# Minibinder substitutions against an ArsR family regulator

A phenylalanine on one of the target's helices lay amid the binding site, with aliphatic side chains nearby and charged ones around them. The target was an ArsR family transcriptional regulator from Candidatus Woesearchaeota, possibly a single domain of it. All structures and binding effects described here were computed, and none has been checked by experiment.

Target sequence: MPFMTNTLIEETVKIAKMLGDSNRLKIIELLSKTSLCVHAIVRNLNISQPAVSKHLKLLVDAGILNSEKKGMHVHYTFVKDTFEKHRINLEKIIKK

Starting binder sequence: MSKKEVRKAIRALKKLNKFFNRILAMAEGPDDEEEYKEIIEENKELIKELEELLEEMEEEEES

This is the structural model for those sequences.
Amino acid sequence: MPFMTNTLIEETVKIAKMLGDSNRLKIIELLSKTSLCVHAIVRNLNISQPAVSKHLKLLVDAGILNSEKKGMHVHYTFVKDTFEKHRINLEKIIKK
Amino acid sequence: MSKKEVRKAIRALKKLNKFFNRILAMAEGPDDEEEYKEIIEENKELIKELEELLEEMEEEEES
């Protein structure tokens, strides 16, 4: 129990920290409307493609985005369910 | 669960809701708006439960 509780809280904190960067916020805001490939994201942010790719990797690793190869391109999608999953898991720990 | 962990969870959930409110302020499509509102409200309920738990833990310490 203590190990699960601590890990989940730290995962929730990590997810919240991901939202502390203005470029990552803009990426998520774009993807909240539709899935996009990396080039479409870059055109909307006015930062370098390597910087965008680094942010995308961080967001995928955190479970905030999903990536999928669609034809010749990789497309990114915002995963709202990640936040509900963490909420539900916290509720189980509290109400146990 | 320690009081420190409860405080961390409250702060994280409040930060997440701040972000979701920002999406609502910028999101102009009706399809997603209700989903974000529901997430925000569910997080608010969890924050309330955590704040009540923290209060109980502080009261038990004093008694």

The 63-residue binder faced the target with two helices. The first ran past target Ile9, Ala16, Leu19, Phe83 and Glu29, and the second past target Lys80, Arg87 and Ile94. Substitutions always refer to the binder. Each mutant was compared with the parent sequence, meaning the best design up to that point.

1. M26S with L46N was predicted to impair binding greatly. Binder Met26 had rested on target Glu29, and Leu46, in the second helix, on target Arg87, Leu90, Glu91 and Ile94. The mutant could not be placed reliably, but small polar residues would probably cover these surfaces poorly.

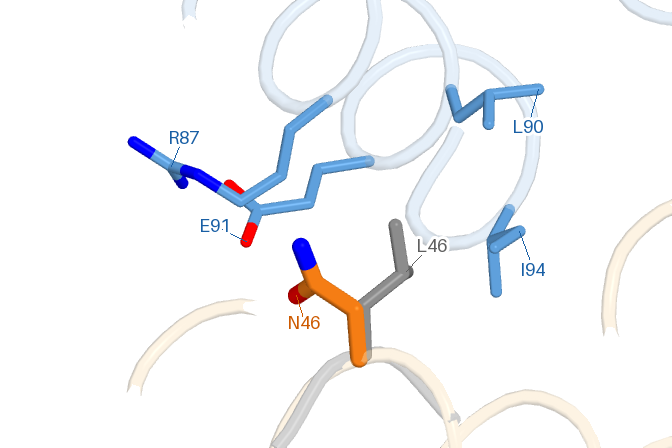
L46N overlaid on the parent's pose near target Arg87, Leu90, Glu91 and Ile94, with the old side chain gray, the new one orange and target residues blue. Only one of the repeated predictions is pictured each time, with dashes for its possible hydrogen bonds; only those that persist from model to model count as bonds in the text.

2. E5Y, N43W and L46K together impaired predicted binding. Binder Glu5 had lain against target Ile9, while Asn43 only grazed target Arg87. The new pose was uncertain. Lys46 may have brought unwelcome charge to the partly hydrophobic patch that leucine had covered.

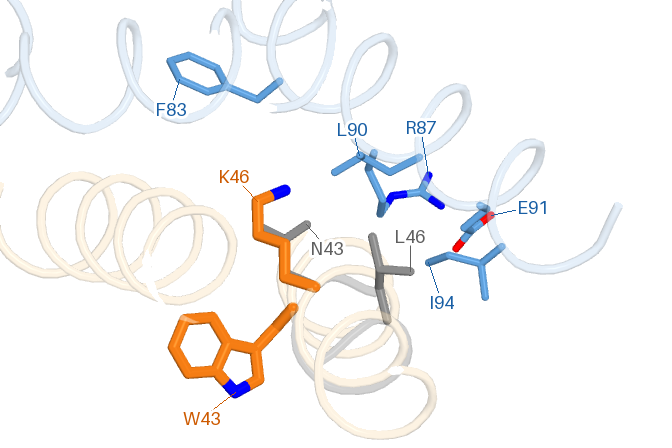
L46K and N43W overlaid on the parent's pose near target Phe83, Arg87, Leu90 and Ile94.

3. The pair M26F and E42Q was predicted to impair binding. Binder Glu42 had formed a salt bridge with target Arg87 while lying close to the like-charged target Glu84. Glutamine removed the charge behind both, and Phe26 put a rigid ring where methionine had met target Glu29. Without a dependable pose, the cause stayed unclear.

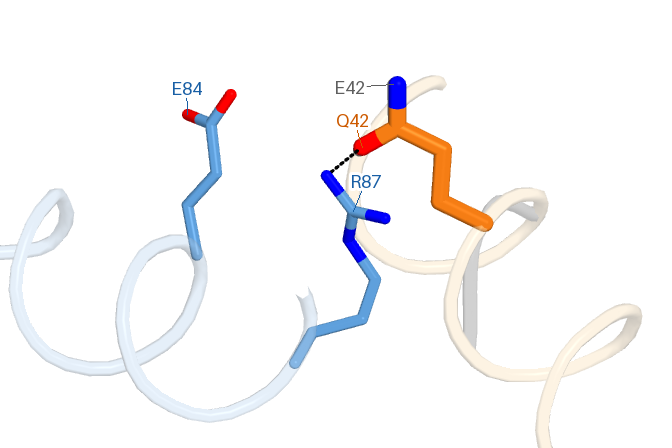
E42Q beside target Glu84 and Arg87.

4. Predicted binding fell sharply with E5Q, I23E and E49D. Binder Ile23, in the first helix, had contacted target Ser32, and Glu49 had paired with target Lys95. No trustworthy pose emerged. Glu23 may have been repelled by target Glu29, and the shorter Asp49 may have fallen short of the lysine.

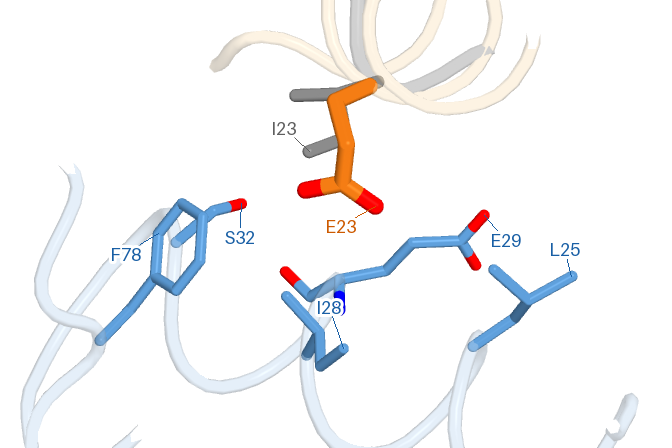
I23E overlaid on the parent's pose near target Ile28, Glu29, Ser32 and Phe78.

5. I23L with E42K was predicted to improve binding greatly, and this mutant became the parent sequence. Binder Leu23 lay against target Glu29 and Phe78 instead of Ser32. Binder Phe19 also reached Phe78, while Tyr36 left it. Lys42 still leaned on target Arg87, giving up the salt bridge and exchanging a like-charge neighbor, Glu84, for Arg87 itself. Better nonpolar packing around Phe78 was a plausible explanation, although neither substitution was tested alone.

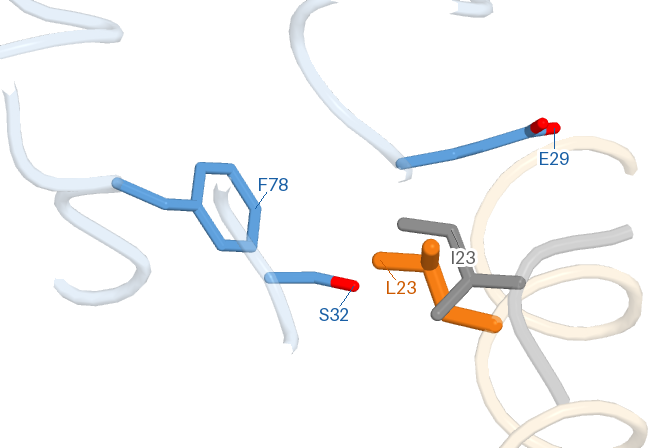
I23L among target Glu29, Ser32 and Phe78.

6. L16E, E28A and the reversion K42E strongly impaired predicted binding. Binder Leu16 had sat against target Ile15, Ala16 and Phe83, and Glu28, in the loop, had formed a salt bridge with target Lys33. The mutant's placement was unreliable. Alanine could not keep that bridge, and burying a carboxylate at position 16 would probably be costly.

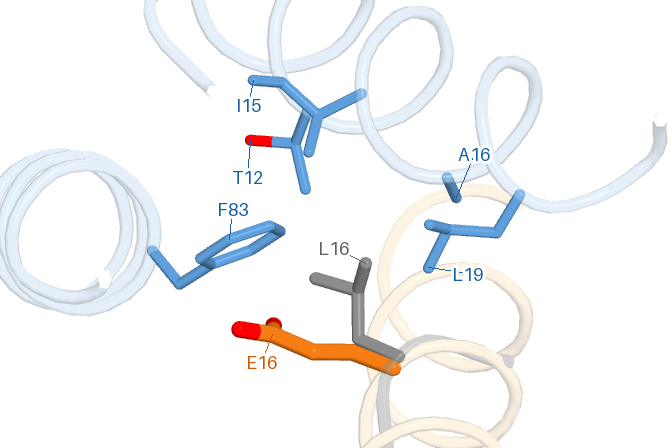
L16E overlaid on the parent's pose near target Ile15, Ala16, Leu19 and Phe83.

7. A large loss of binding was predicted for L23A with E35H. Binder Leu23 had covered target Glu29 and Phe78, and Glu35 had paired with target Lys80, albeit near the acidic Asp81. No pose was well supported. Alanine presumably left a gap, and histidine lacked the negative charge that suited Lys80.

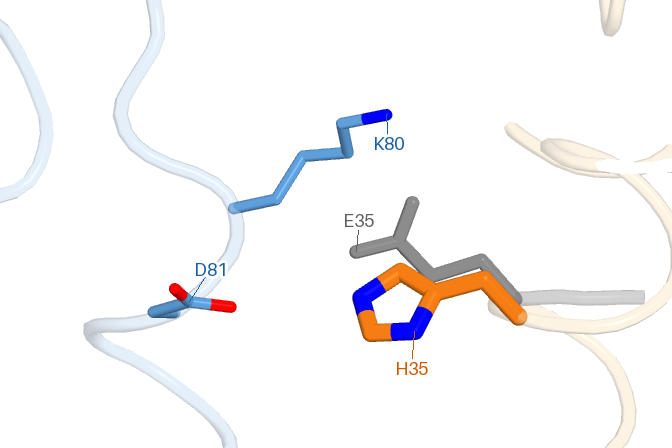
E35H beside target Lys80 and Asp81.

8. R22K with L46M was predicted to impair binding severely. Binder Arg22 had formed a salt bridge with target Glu29, whereas Lys22 only brushed Leu25 and Glu29. Met46 kept all of leucine's partners, and binder Leu16 lost target Ile15. The missing bridge was the likeliest cause, suggesting that arginine's reach mattered as well as its charge.

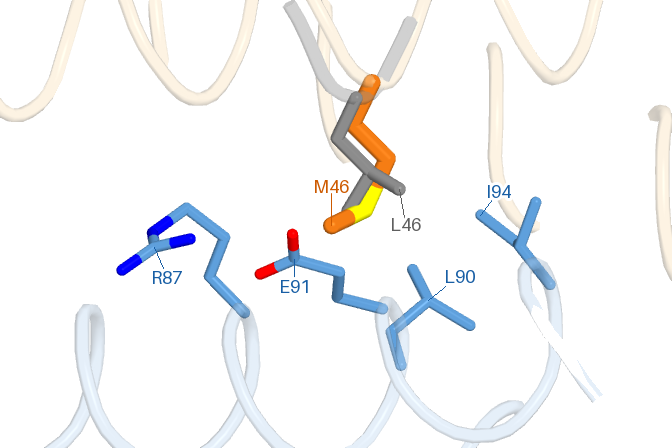
L46M against target Arg87, Leu90, Glu91 and Ile94.

9. Combining N43Q and L46W greatly impaired predicted binding. Binder Asn43 had hardly met target Arg87, but Leu46 had fitted between that arginine and target Leu90, Glu91 and Ile94. The pose was left unresolved, and tryptophan may have been too bulky for the space.

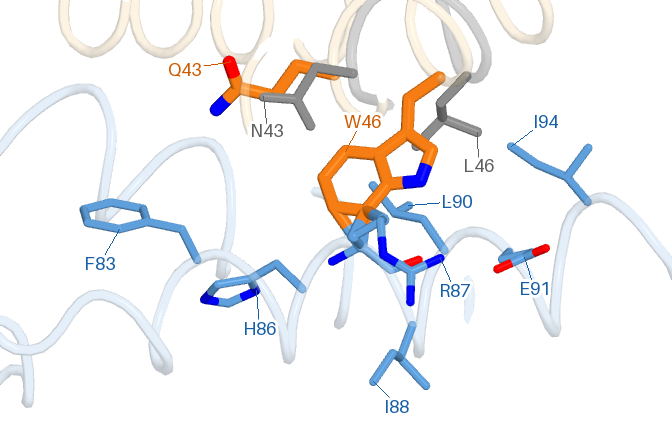
L46W and N43Q near target Phe83, Arg87, Leu90, Glu91 and Ile94.

10. L23T, M26R and E49W were predicted to impair binding heavily, and yielded no credible pose. Binder Glu49 had by then only a marginal contact with target Lys95, while Leu23 and Met26 both met target Glu29. Threonine offered less nonpolar surface, and any attraction of Arg26 to Glu29 might have been offset by target Lys33.

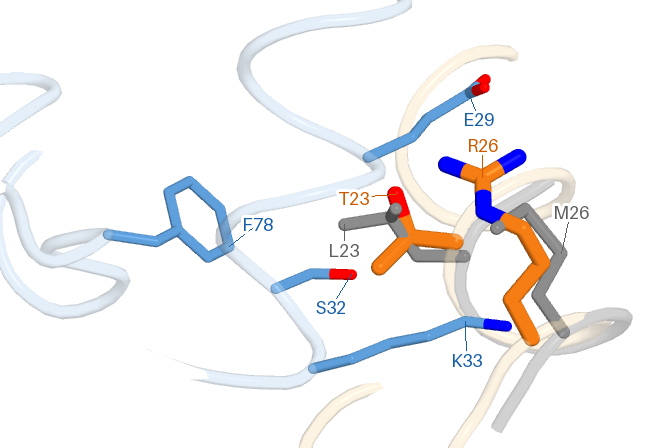
M26R and L23T overlaid on the parent's pose near target Glu29, Ser32, Lys33 and Phe78.

11. With L13M, F20G and I39H, predicted binding dropped steeply. Binder Met13 made fuller contact with target Leu90, and His39 stayed on target Glu84. Gly20, however, had no stable partner where phenylalanine had met target Phe83. Binder Phe19 also lost target Phe78, and Leu23 lost Glu29. Removing the ring probably hollowed out the interface, and glycine may have loosened the helix.

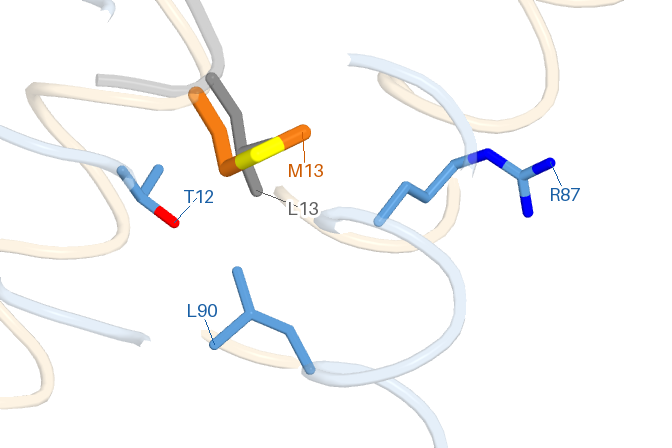
L13M near target Thr12, Arg87 and Leu90.

12. R22Y, Y36R and K42Y were predicted to impair binding greatly. Binder Arg22, Tyr36 and Lys42 had contacted target Glu29, Lys80 and Arg87, respectively. The new arrangement was uncertain, but Tyr22 could not form the salt bridge, and Arg36 may have been repelled by Lys80.

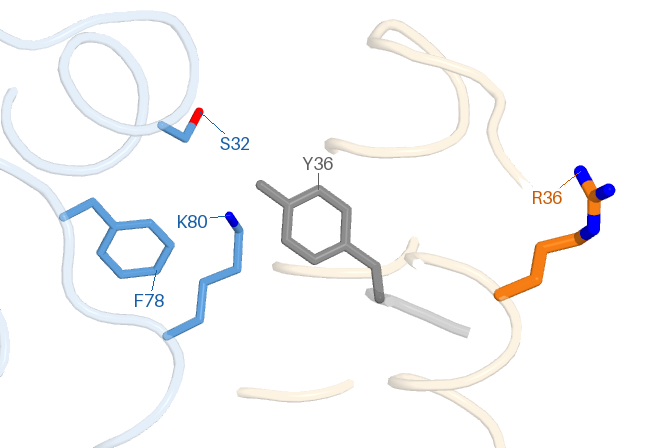
Y36R overlaid on the parent's pose near target Ser32, Phe78 and Lys80.

13. Predicted binding was much impaired by F19K, F20L and E35L. Binder Phe19 had nestled among target Leu19, Leu25, Ile28 and Phe78, with Phe20 on target Phe83. No convincing pose was found. Lysine would be expected to suit this hydrophobic patch poorly, while the leucines removed a ring and the charge that paired with target Lys80.

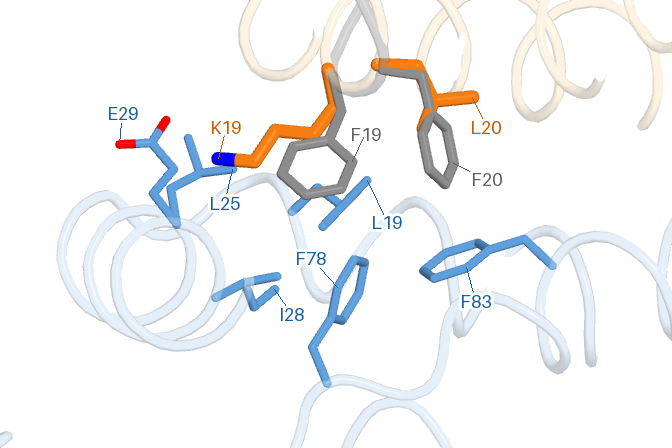
F19K and F20L overlaid on the parent's pose near target Leu19, Leu25, Ile28, Phe78 and Phe83.

14. E5N, F19L and F20M together were predicted to impair binding substantially. Binder Asn5 added a hydrogen bond to target Asn6, and Met20 stayed on target Phe83. Binder Leu19 kept target Leu19 and Ile28 and reached Phe83, but left Leu25 and Phe78. Binder Leu16 lost target Ile15 and Ala16, and Lys8 its salt bridge to target Glu10. Losing both rings at once may have unsettled the first helix.

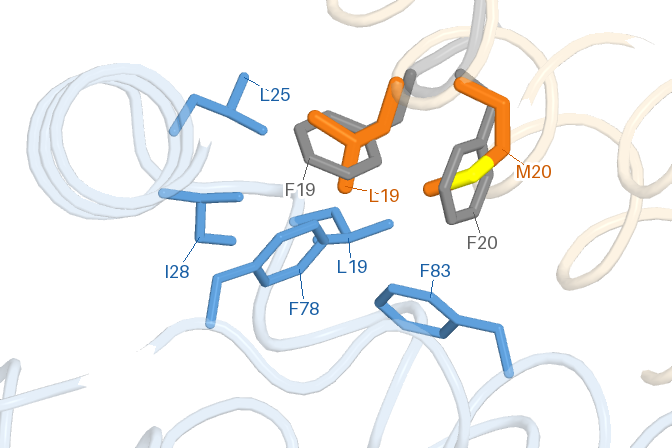
F19L and F20M among target Leu19, Leu25, Ile28, Phe78 and Phe83.

15. E5Q, M26I and L50F were predicted to improve binding greatly, and all were carried into the parent sequence. Binder Gln5 traded contact with target Ile9 for a hydrogen bond to Asn6. Ile26 kept target Glu29 and added Lys33, while Phe50 extended from target Ile94 to Leu90. Binder Phe19 also gained target Phe83, and Leu53 gained Ile94. Broader nonpolar coverage probably helped, though the credit could not be divided.

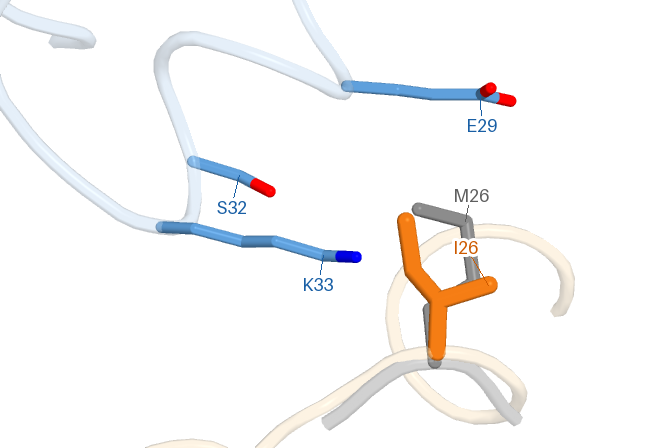
M26I against target Glu29, Ser32 and Lys33.

16. L16F with F19L improved predicted binding and became the new parent sequence. Binder Phe16 kept target Ala16 and Phe83 and added Thr12, Ile15 and His86. Binder Leu19 held target Leu19, Ile28 and Phe83 but released Leu25 and Phe78, while Phe20 gained target Phe78 and Lys80. F19L had also appeared in mutant 14, so its effect may have depended on having rings at positions 16 and 20.

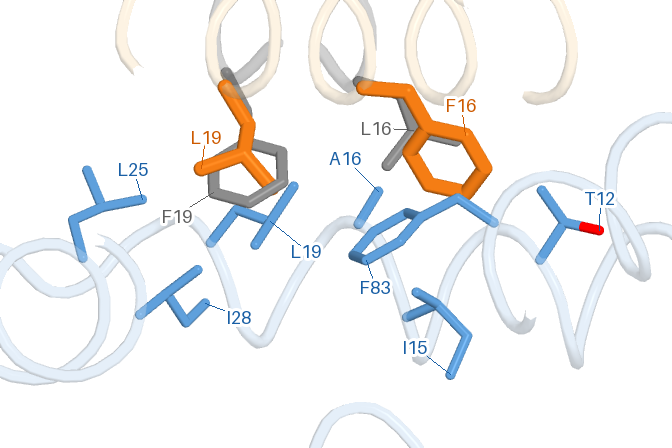
L16F and F19L among target Thr12, Ile15, Ala16, Leu19, Ile28 and Phe83.

17. I39H with L46H was predicted to impair binding. Binder His39 added target Phe83 to its contact with Glu84. His46 hydrogen-bonded to target Arg87 and touched Ile94, but left Leu90. Binder Phe20, Leu23 and Leu53 lost target Phe78, Ser32 and Ile94, respectively. The new contacts apparently did not make up for the lost packing.

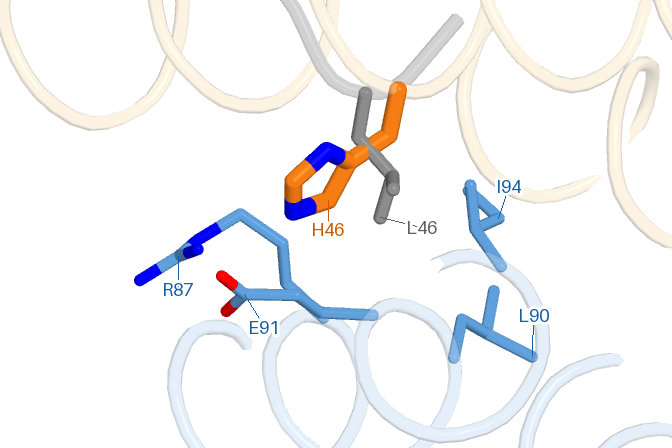
L46H near target Arg87, Leu90, Glu91 and Ile94.

Mutant 16 was the best design overall, with a confidently modeled interface and far better predicted binding than the start. It carried E5Q, L16F, F19L, I23L, M26I, E42K and L50F.

Final binder sequence: MSKKQVRKAIRALKKFNKLFNRLLAIAEGPDDEEEYKEIIEKNKELIKEFEELLEEMEEEEES

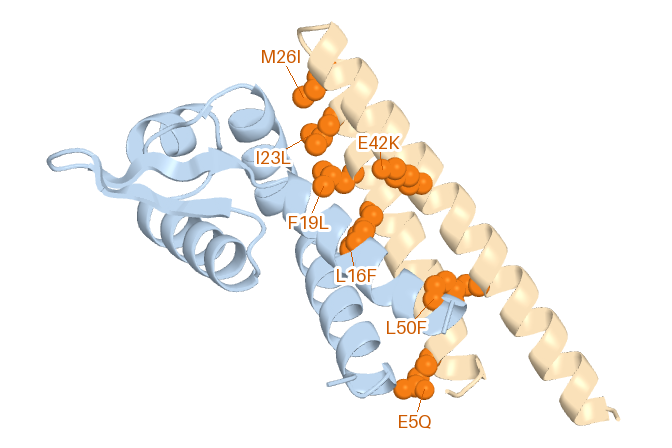
The final complex, with the target pale blue, the binder pale orange and side chains that differ from the start shown as orange spheres.

Because substitutions always came in groups, preferences at single positions remained inferences. The predictions favored a hydrophobic core around target Phe83, with phenylalanine at binder positions 16 and 20 and leucine at 19. Binder Leu23 and Ile26 extended it toward target Phe78 and Lys33, while Leu46 and Phe50 covered target Leu90 and Ile94. At the rim, the favored design paired binder Arg22, Glu28 and Glu35 with target Glu29, Lys33 and Lys80, and Gln5 with target Asn6.

The predictions disfavored mutants with charge at binder positions 16, 19 or 23, small or polar residues at 23 or 26, or any tested replacement of Phe20, Arg22, Glu35 or Leu46.